# A helical minibinder against 7,8-dihydroneopterin aldolase

The binder covered a surface of 7,8-dihydroneopterin aldolase, from an unclassified Candidatus Omnitrophota organism, where strands and helices formed a largely nonpolar patch bordered by loops bearing charged residues. The binder's two helices lay across this surface.

Target sequence: MSDKLIITGLAVPCRIGVTEAEREKPQTVWIDLELAIDAEQAATHDDVRQAVDYSAVVETVSRYATARPFNLLETLAEDIASGVLALSSTTHLVLRVTKRALPSIDSASVEIARSREASG

Starting binder: NEKEQQKEDLLELIEKNIKKLEELEKEMKELAKSDDPNAEAKFEQALKQYKVWAKMLLLSIEFFAEAQ

Computed backbone of the complex, before any changes:
């Protein structure tokens, strides 16, 4: 079983939707993240400075989510995943982005898993 | 109603960000009094988090104002 850092329910403001009218309306999206980590390394030294800096992750997610409007949850998820992988030494992440899908359903989510490129 | 729900969600986001900042301020005050040898490093980390959440609060307020 791989060690992971889990961030749940990170709410960020976002402009998202397939129509221009939807994108003009600011709304909230909720982001859940799982990052592969090496918990043994941090625990061996009990060093705060060696722990994963989740505030940098939060900053990166919010920056990508607010940088521009998006048509699709898939695109927003891909942009965030790319930014987080570039930020950290993590080799693998799972990311879920959720928005309200009113009035027909409560919410819609996209979940993706992405890994740092292996040599080919 | 969709418009009313969007405003409520943004207001809740603002409230959550304010609560997070209050928690970090309390933590920094406690660390400023602490004899823990790691207190300075922990204080610096808390301040870094405070700056991140302060930016999130500002963005949330701007989005809320647009929803009005």
């Amino acid at each position: 079983m791989s060690d992971k850092l889990i961030i749940t329910g990170l709410a960020v403001p976002c402009r998202i939707g397939v129509t221009e009218a939807e994108r003009e309306k600011p709304q909230t999206v909720w982001i859940d993240l799982e990052l592969a980590i090496d918990a043994e390394q941090a625990a061996t030294h009990d060093d705060v400075r060696q722990a994963v800096d989740y505030s940098a992750v939060v900053e990166t997610v919010s920056r990508y989510a607010t940088a521009r409007p998006f048509n699709l949850l898939e695109t927003l998820a891909e942009d965030i995943a790319s930014g987080v992988l570039a930020l950290s030494s993590t080799t693998h992440l799972v990311l879920r982005v959720t928005k309200r899908a009113l009035p027909s359903i409560d919410s819609a989510s996209v979940e993706i898993a992405r890994s740092r490129e292996a040599s080919g | 109603n969709e418009k009313e729900q969007q405003k409520e969600d943004l207001l809740e986001l603002i409230e959550k960000n304010i609560k997070k900042l209050e928690e970090l301020e309390k933590e920094m005050k406690e660390l400023a009094k602490s004899d823990d040898p790691n207190a300075e490093a922990k204080f610096e980390q808390a301040l870094k988090q405070y700056k991140v959440w302060a930016k999130m609060l500002l963005l949330s307020i701007e989005f809320f104002a647009e929803a009005q």

All structures and binding effects here were computed, and only experiments could confirm them. Each variant was compared with the current lead, the best design up to that point. Residues belong to the binder unless marked as the target's.

## The helix ends

The first variant was E2P+L59V. E2 had rested against target L102, and L59 against target T66. Predicted binding was essentially unchanged, so the starting design remained the lead. P2 only grazed target L102, while V59 still reached target T66, suggesting some tolerance at both positions.

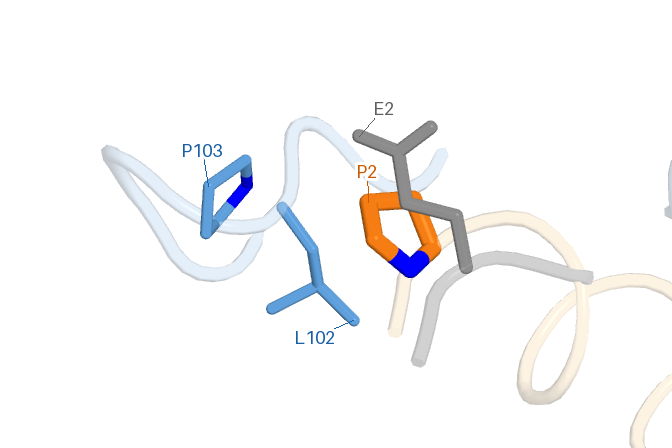
E2P near target L102 and P103, with the old side chain gray, the new one orange and target residues blue. The close-ups each come from a single predicted structure, whose polar contacts are dashed; the text goes by what most predictions agree on, which may be fewer bonds.

Q5D+F63L changed Q5, which lay against target R100 and L102, and F63, which covered target P13, C14, R15 and P26. The pair was predicted to diminish binding. The variant could not be placed reliably on the target, leaving its contacts unknown. Losing the broad aromatic ring may have mattered, but neither substitution was tried alone.

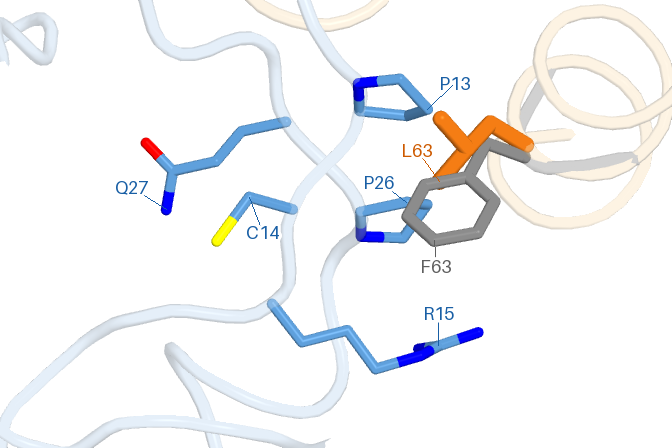
F63L, laid onto the earlier design's pose, with target P13, C14, R15 and P26.

In K3D+Q49A+A67Y, K3 had lacked a steady contact, Q49 had hydrogen-bonded to target Y54 and touched target S55, and A67 had brushed target P26. Predicted binding was stronger, and this became the current lead. Y67 lay against target K25 and P26 and hydrogen-bonded to that proline's backbone. D3 just reached target K25, and A49 gave up the hydrogen bond. The tyrosine plausibly helped, though its share could not be separated.

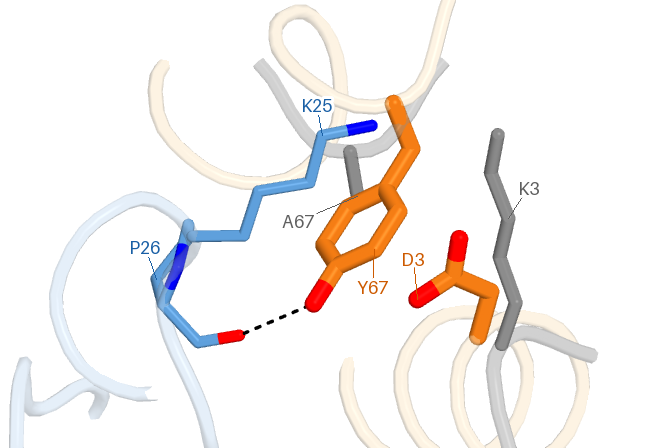
A67Y and K3D beside target K25 and P26.

## The target's V48 to D53 segment

Q45R replaced a glutamine that, in the current lead, only skimmed target V48, D53 and S55. The variant was expected to be a stronger binder and was carried forward. R45 hydrogen-bonded to the backbone of target V48, A51 and V52 and lay against target V48 and D53. Arginine's long reach and multiple hydrogen-bond donors probably suited these exposed carbonyls.

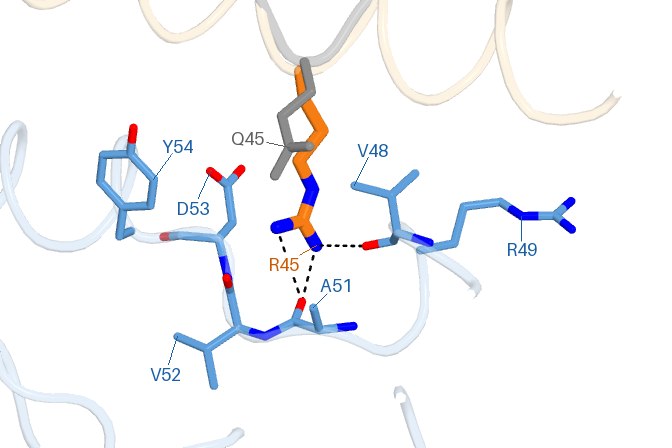
Q45R with target V48, A51, V52 and D53.

R45I put a branched, nonpolar side chain in place of that backbone-binding arginine. Predicted binding was weaker. I45 kept contact with target V48, but its side chain could donate no hydrogen bonds, the likely cause.

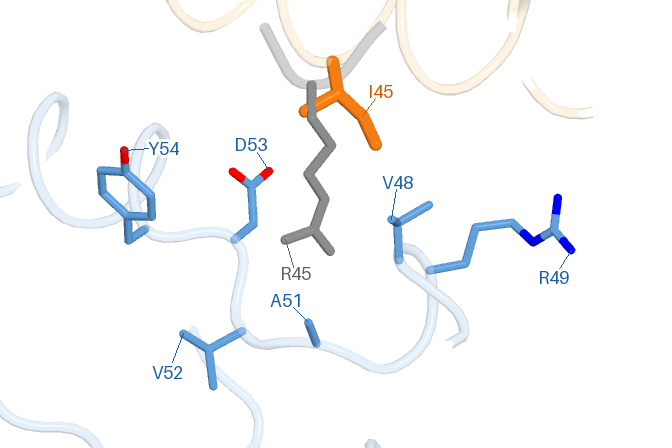
R45I with target V48, A51, V52 and D53.

R45L exchanged the same arginine for leucine. This was predicted to diminish binding as well. L45 likewise touched only target V48. With both nonpolar shapes falling short, arginine's polar tip appeared to be what counted, and R45 stayed.

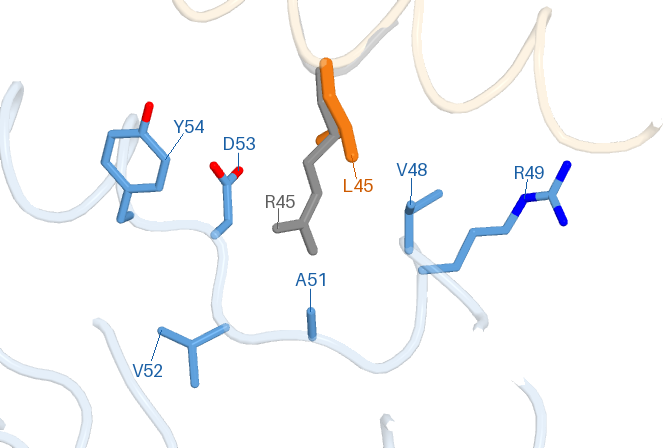
R45L beside target V48, A51, V52 and D53.

## The central patch and its border

W53L shrank a tryptophan that leaned on target V58. The result was expected to be a weaker binder. L53 made no lasting target contact, and E2, Q5 and L10 on the other helix also lost contacts. The large ring may have both bridged to the target and helped position the binder.

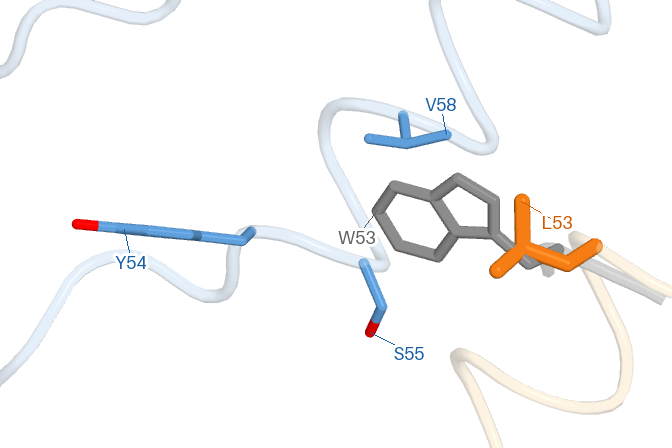
W53L near target Y54, S55 and V58.

M56G removed the side chain that reached target V12. Predicted binding weakened. G56 had no persistent target contact, and L10 and F63 also lost contacts. Glycine probably left a nonpolar gap, and its flexibility may have loosened the helix.

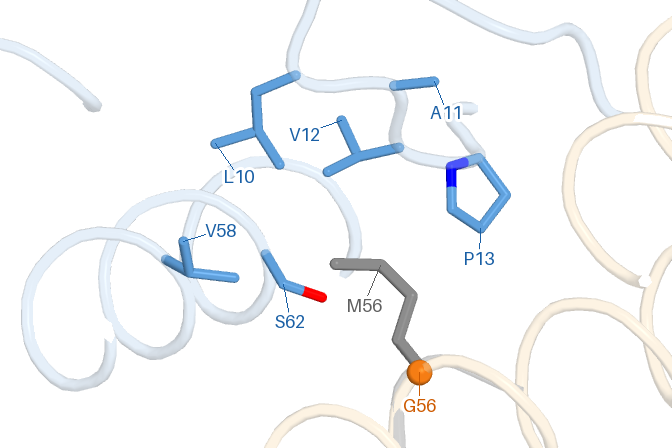
M56G with target V12, V58 and S62.

K20R altered a lysine at the fringe of target Y54. Predicted binding stayed about level, and the lead was retained. R20 made similarly faint contact, as might be expected from swapping one long, positive side chain for another at an edge.

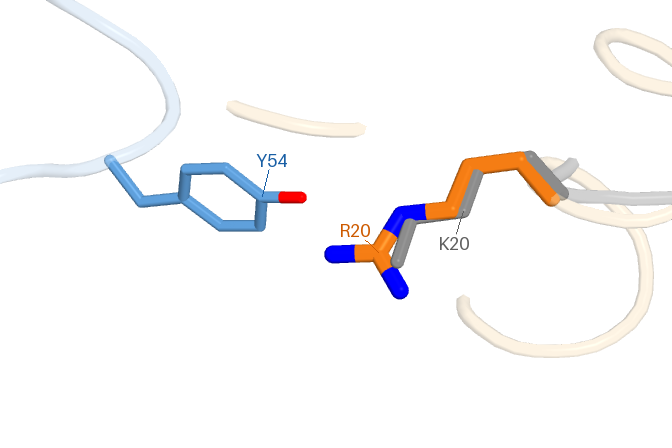
K20R beside target Y54.

## The binder's connecting loop

N38Q lengthened a residue that hydrogen-bonded to the backbone of target D46. The substitution was predicted to boost binding and joined the lead. Q38 kept that bond, added one to the backbone of target V48 and touched target D47. The extra methylene likely let the same amide group reach more of the backbone.

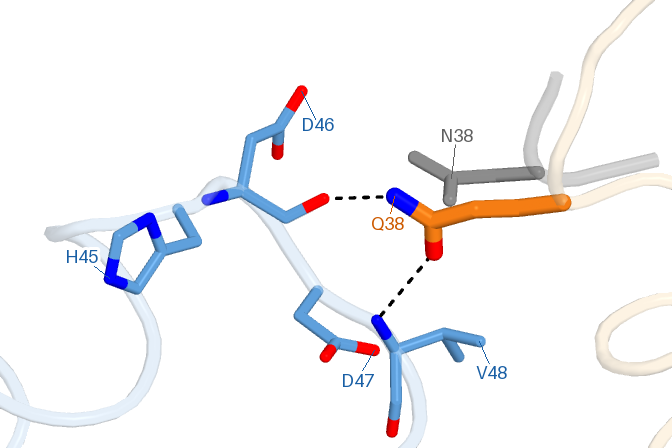
N38Q with target D46, D47 and V48.

## Around target K25 and P26

S60T+E66Y changed S60, which grazed target P13, and E66, which formed a salt bridge with target R15 and touched target P26. Predicted binding was stronger, making this the current lead. T60 remained marginal, while Y66 traded the salt bridge for contact along target E24, K25 and P26. D3 now sat against target K25, and L10 gained target P13. The ring's broad face seemed the likelier contributor, although the pair alone could not establish that.

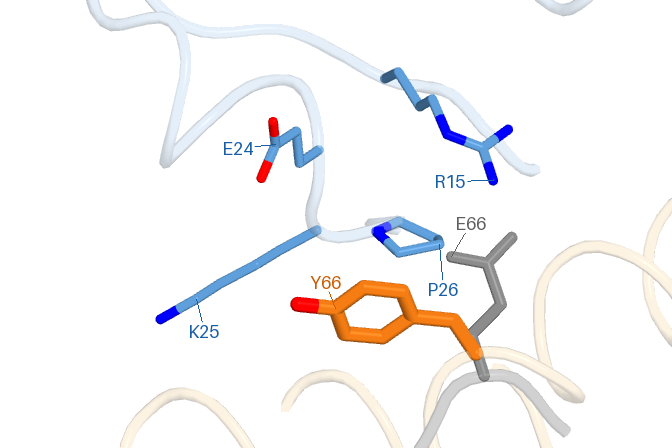
E66Y with target R15, E24, K25 and P26.

Next came D3R+L10E. D3 had formed a salt bridge with target K25, and L10 had nestled against target P13 and P26. The variant was expected to be a much weaker binder. R3 had no stable contact, and E10 merely brushed target T28, while M56 and F63 also lost contacts. A positive charge near a lysine and a carboxylate beside nonpolar prolines could both have been costly.

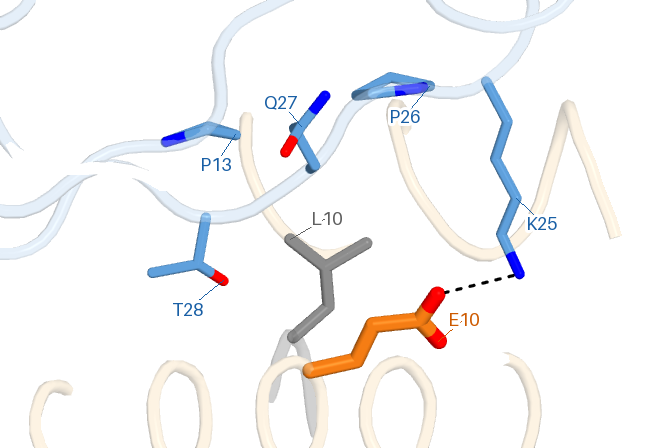
L10E with target P13, P26 and T28.

Y66E returned glutamate to the position spanning target E24, K25 and P26, leaving T60 in place. This was predicted to diminish binding. E66 recovered the salt bridge with target R15 but lost the ring's contacts. Because only this position changed, the result supported a contribution from tyrosine to the earlier gain.

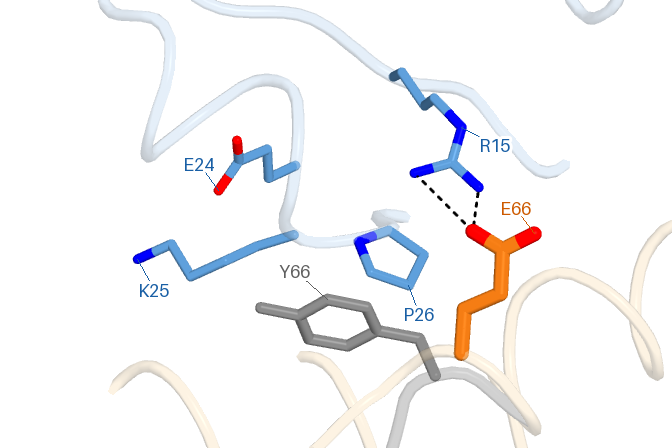
Y66E with target R15, E24, K25 and P26.

D3L+L10F made different changes to the aspartate paired with target K25 and the leucine against target P13 and P26. Predicted binding was weaker. L3 found no steady partner, whereas F10 kept both prolines and added target Q27. The lost salt bridge was a plausible cause, shared with D3R+L10E, but phenylalanine might also have fitted less well.

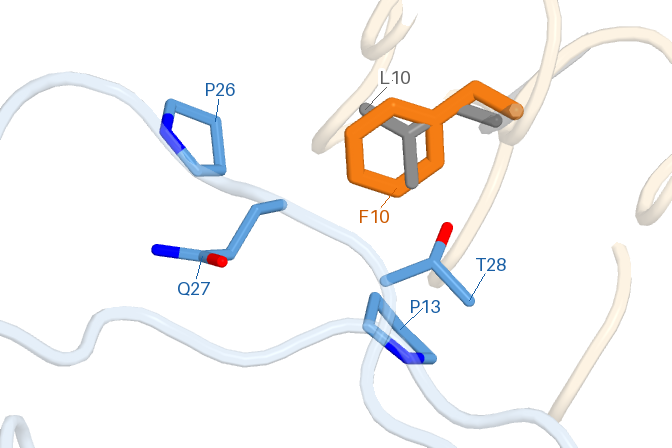
L10F with target P13, P26 and Q27.

Q6N shortened a glutamine lying against target Q27. The variant was expected to be a stronger binder and took over as lead. N6 still touched target Q27, while D9 and Q38 lost some close contact elsewhere. The contacts did not explain the gain.

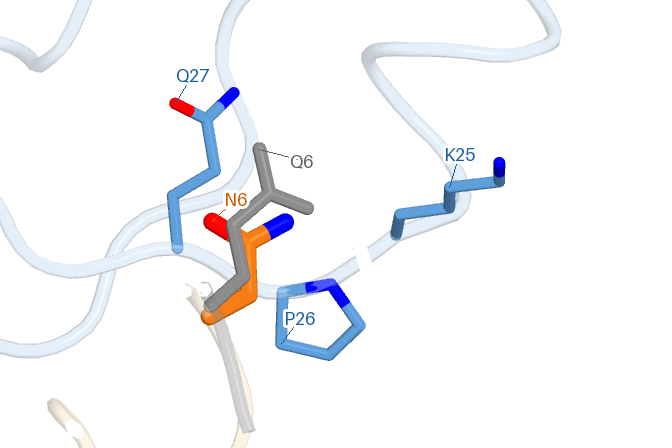
Q6N near target K25, P26 and Q27.

## The interface margins

N1S changed the binder's first residue, which had no regular contact with the target. Predicted binding hardly moved, and the lead kept N1. S1 was equally detached. E2 and Q5 lost contact with target L102, suggesting that this edge contributed little.

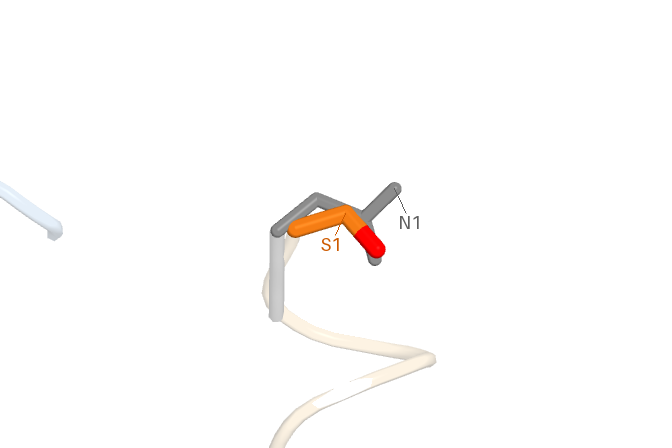
N1S, with no target residue close enough to be drawn.

Y66E was then tried in the lead carrying N6, again replacing the ring along target E24, K25 and P26. Once more, predicted binding was weaker. E66 paired with target R15 and this time touched target P26, but apparently these contacts could not match the tyrosine's wider coverage.

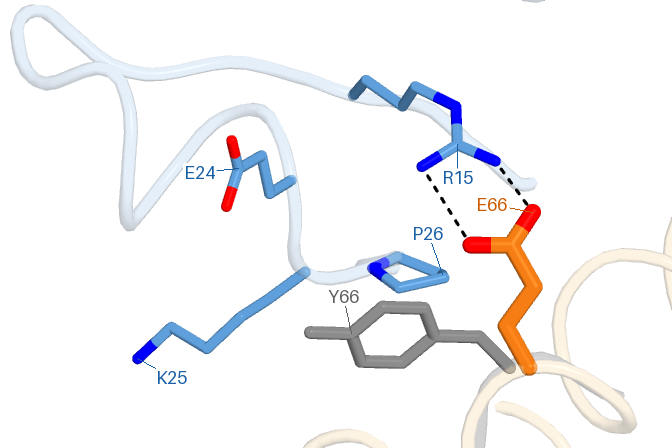
Y66E in the N6 background, with target R15, E24, K25 and P26.

E2K+R45L+Y67F changed E2, which touched target L102; R45, which bound the backbone of target V48, A51 and V52; and Y67, which hydrogen-bonded to the backbone of target P26. Together they were predicted to diminish binding greatly. L45 and F67 kept contact with target V48 and P26, respectively, but lost the hydrogen bonds. K2 formed a salt bridge with target E22 while approaching the like charge of target K99. R45L had already been unfavorable alone, and the other substitutions may have compounded its effect.

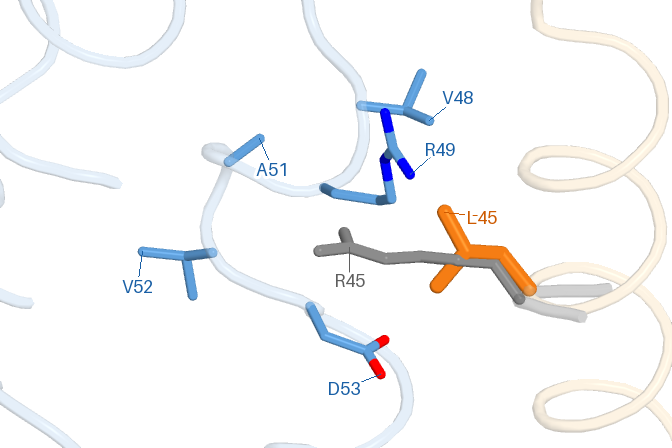
R45L with target V48, A51, V52 and D53.

## What this surface wants

The best design overall was the lead established by Q6N, carrying K3D+Q6N+N38Q+R45 in the form of Q45R, together with Q49A+S60T+E66Y+A67Y. Its modelled interface was confident, and its predicted binding was far stronger than the starting design's.

Final binder: NEDEQNKEDLLELIEKNIKKLEELEKEMKELAKSDDPQAEAKFERALKAYKVWAKMLLLTIEFFAYYQ

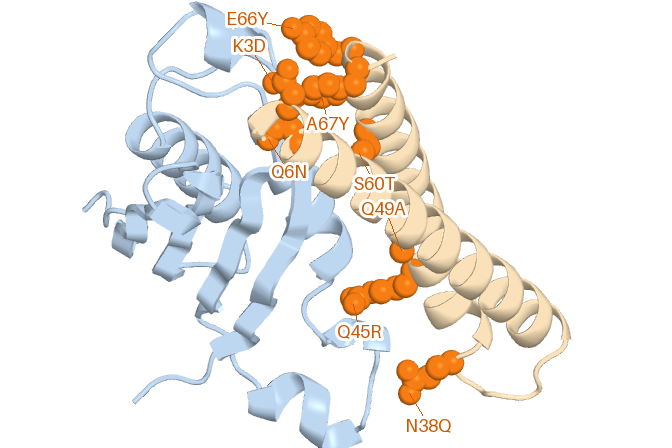
The final complex, with the target pale blue, the binder pale orange and side chains that differ from the start as orange spheres.

The predictions favored large hydrophobic side chains in the center, with W53 against target V58 and M56 against target V12 and S62. On one flank, they favored hydrogen-bond donors long enough to reach the target's backbone, namely R45 and Q38. On the other, they preferred tyrosine at binder position 66, along target E24 to P26, over a glutamate salt bridge. N6 was also favored, for unclear reasons.

Evidence from combined substitutions, and therefore less certain, supported an acidic D3 near target K25, a nonpolar L10 and aromatic F63 against the target's prolines, and Y67 with its backbone hydrogen bond. The predictions argued against shrinking the central side chains, making binder position 45 nonpolar, or pairing a positive charge at position 3 with a negative one at position 10.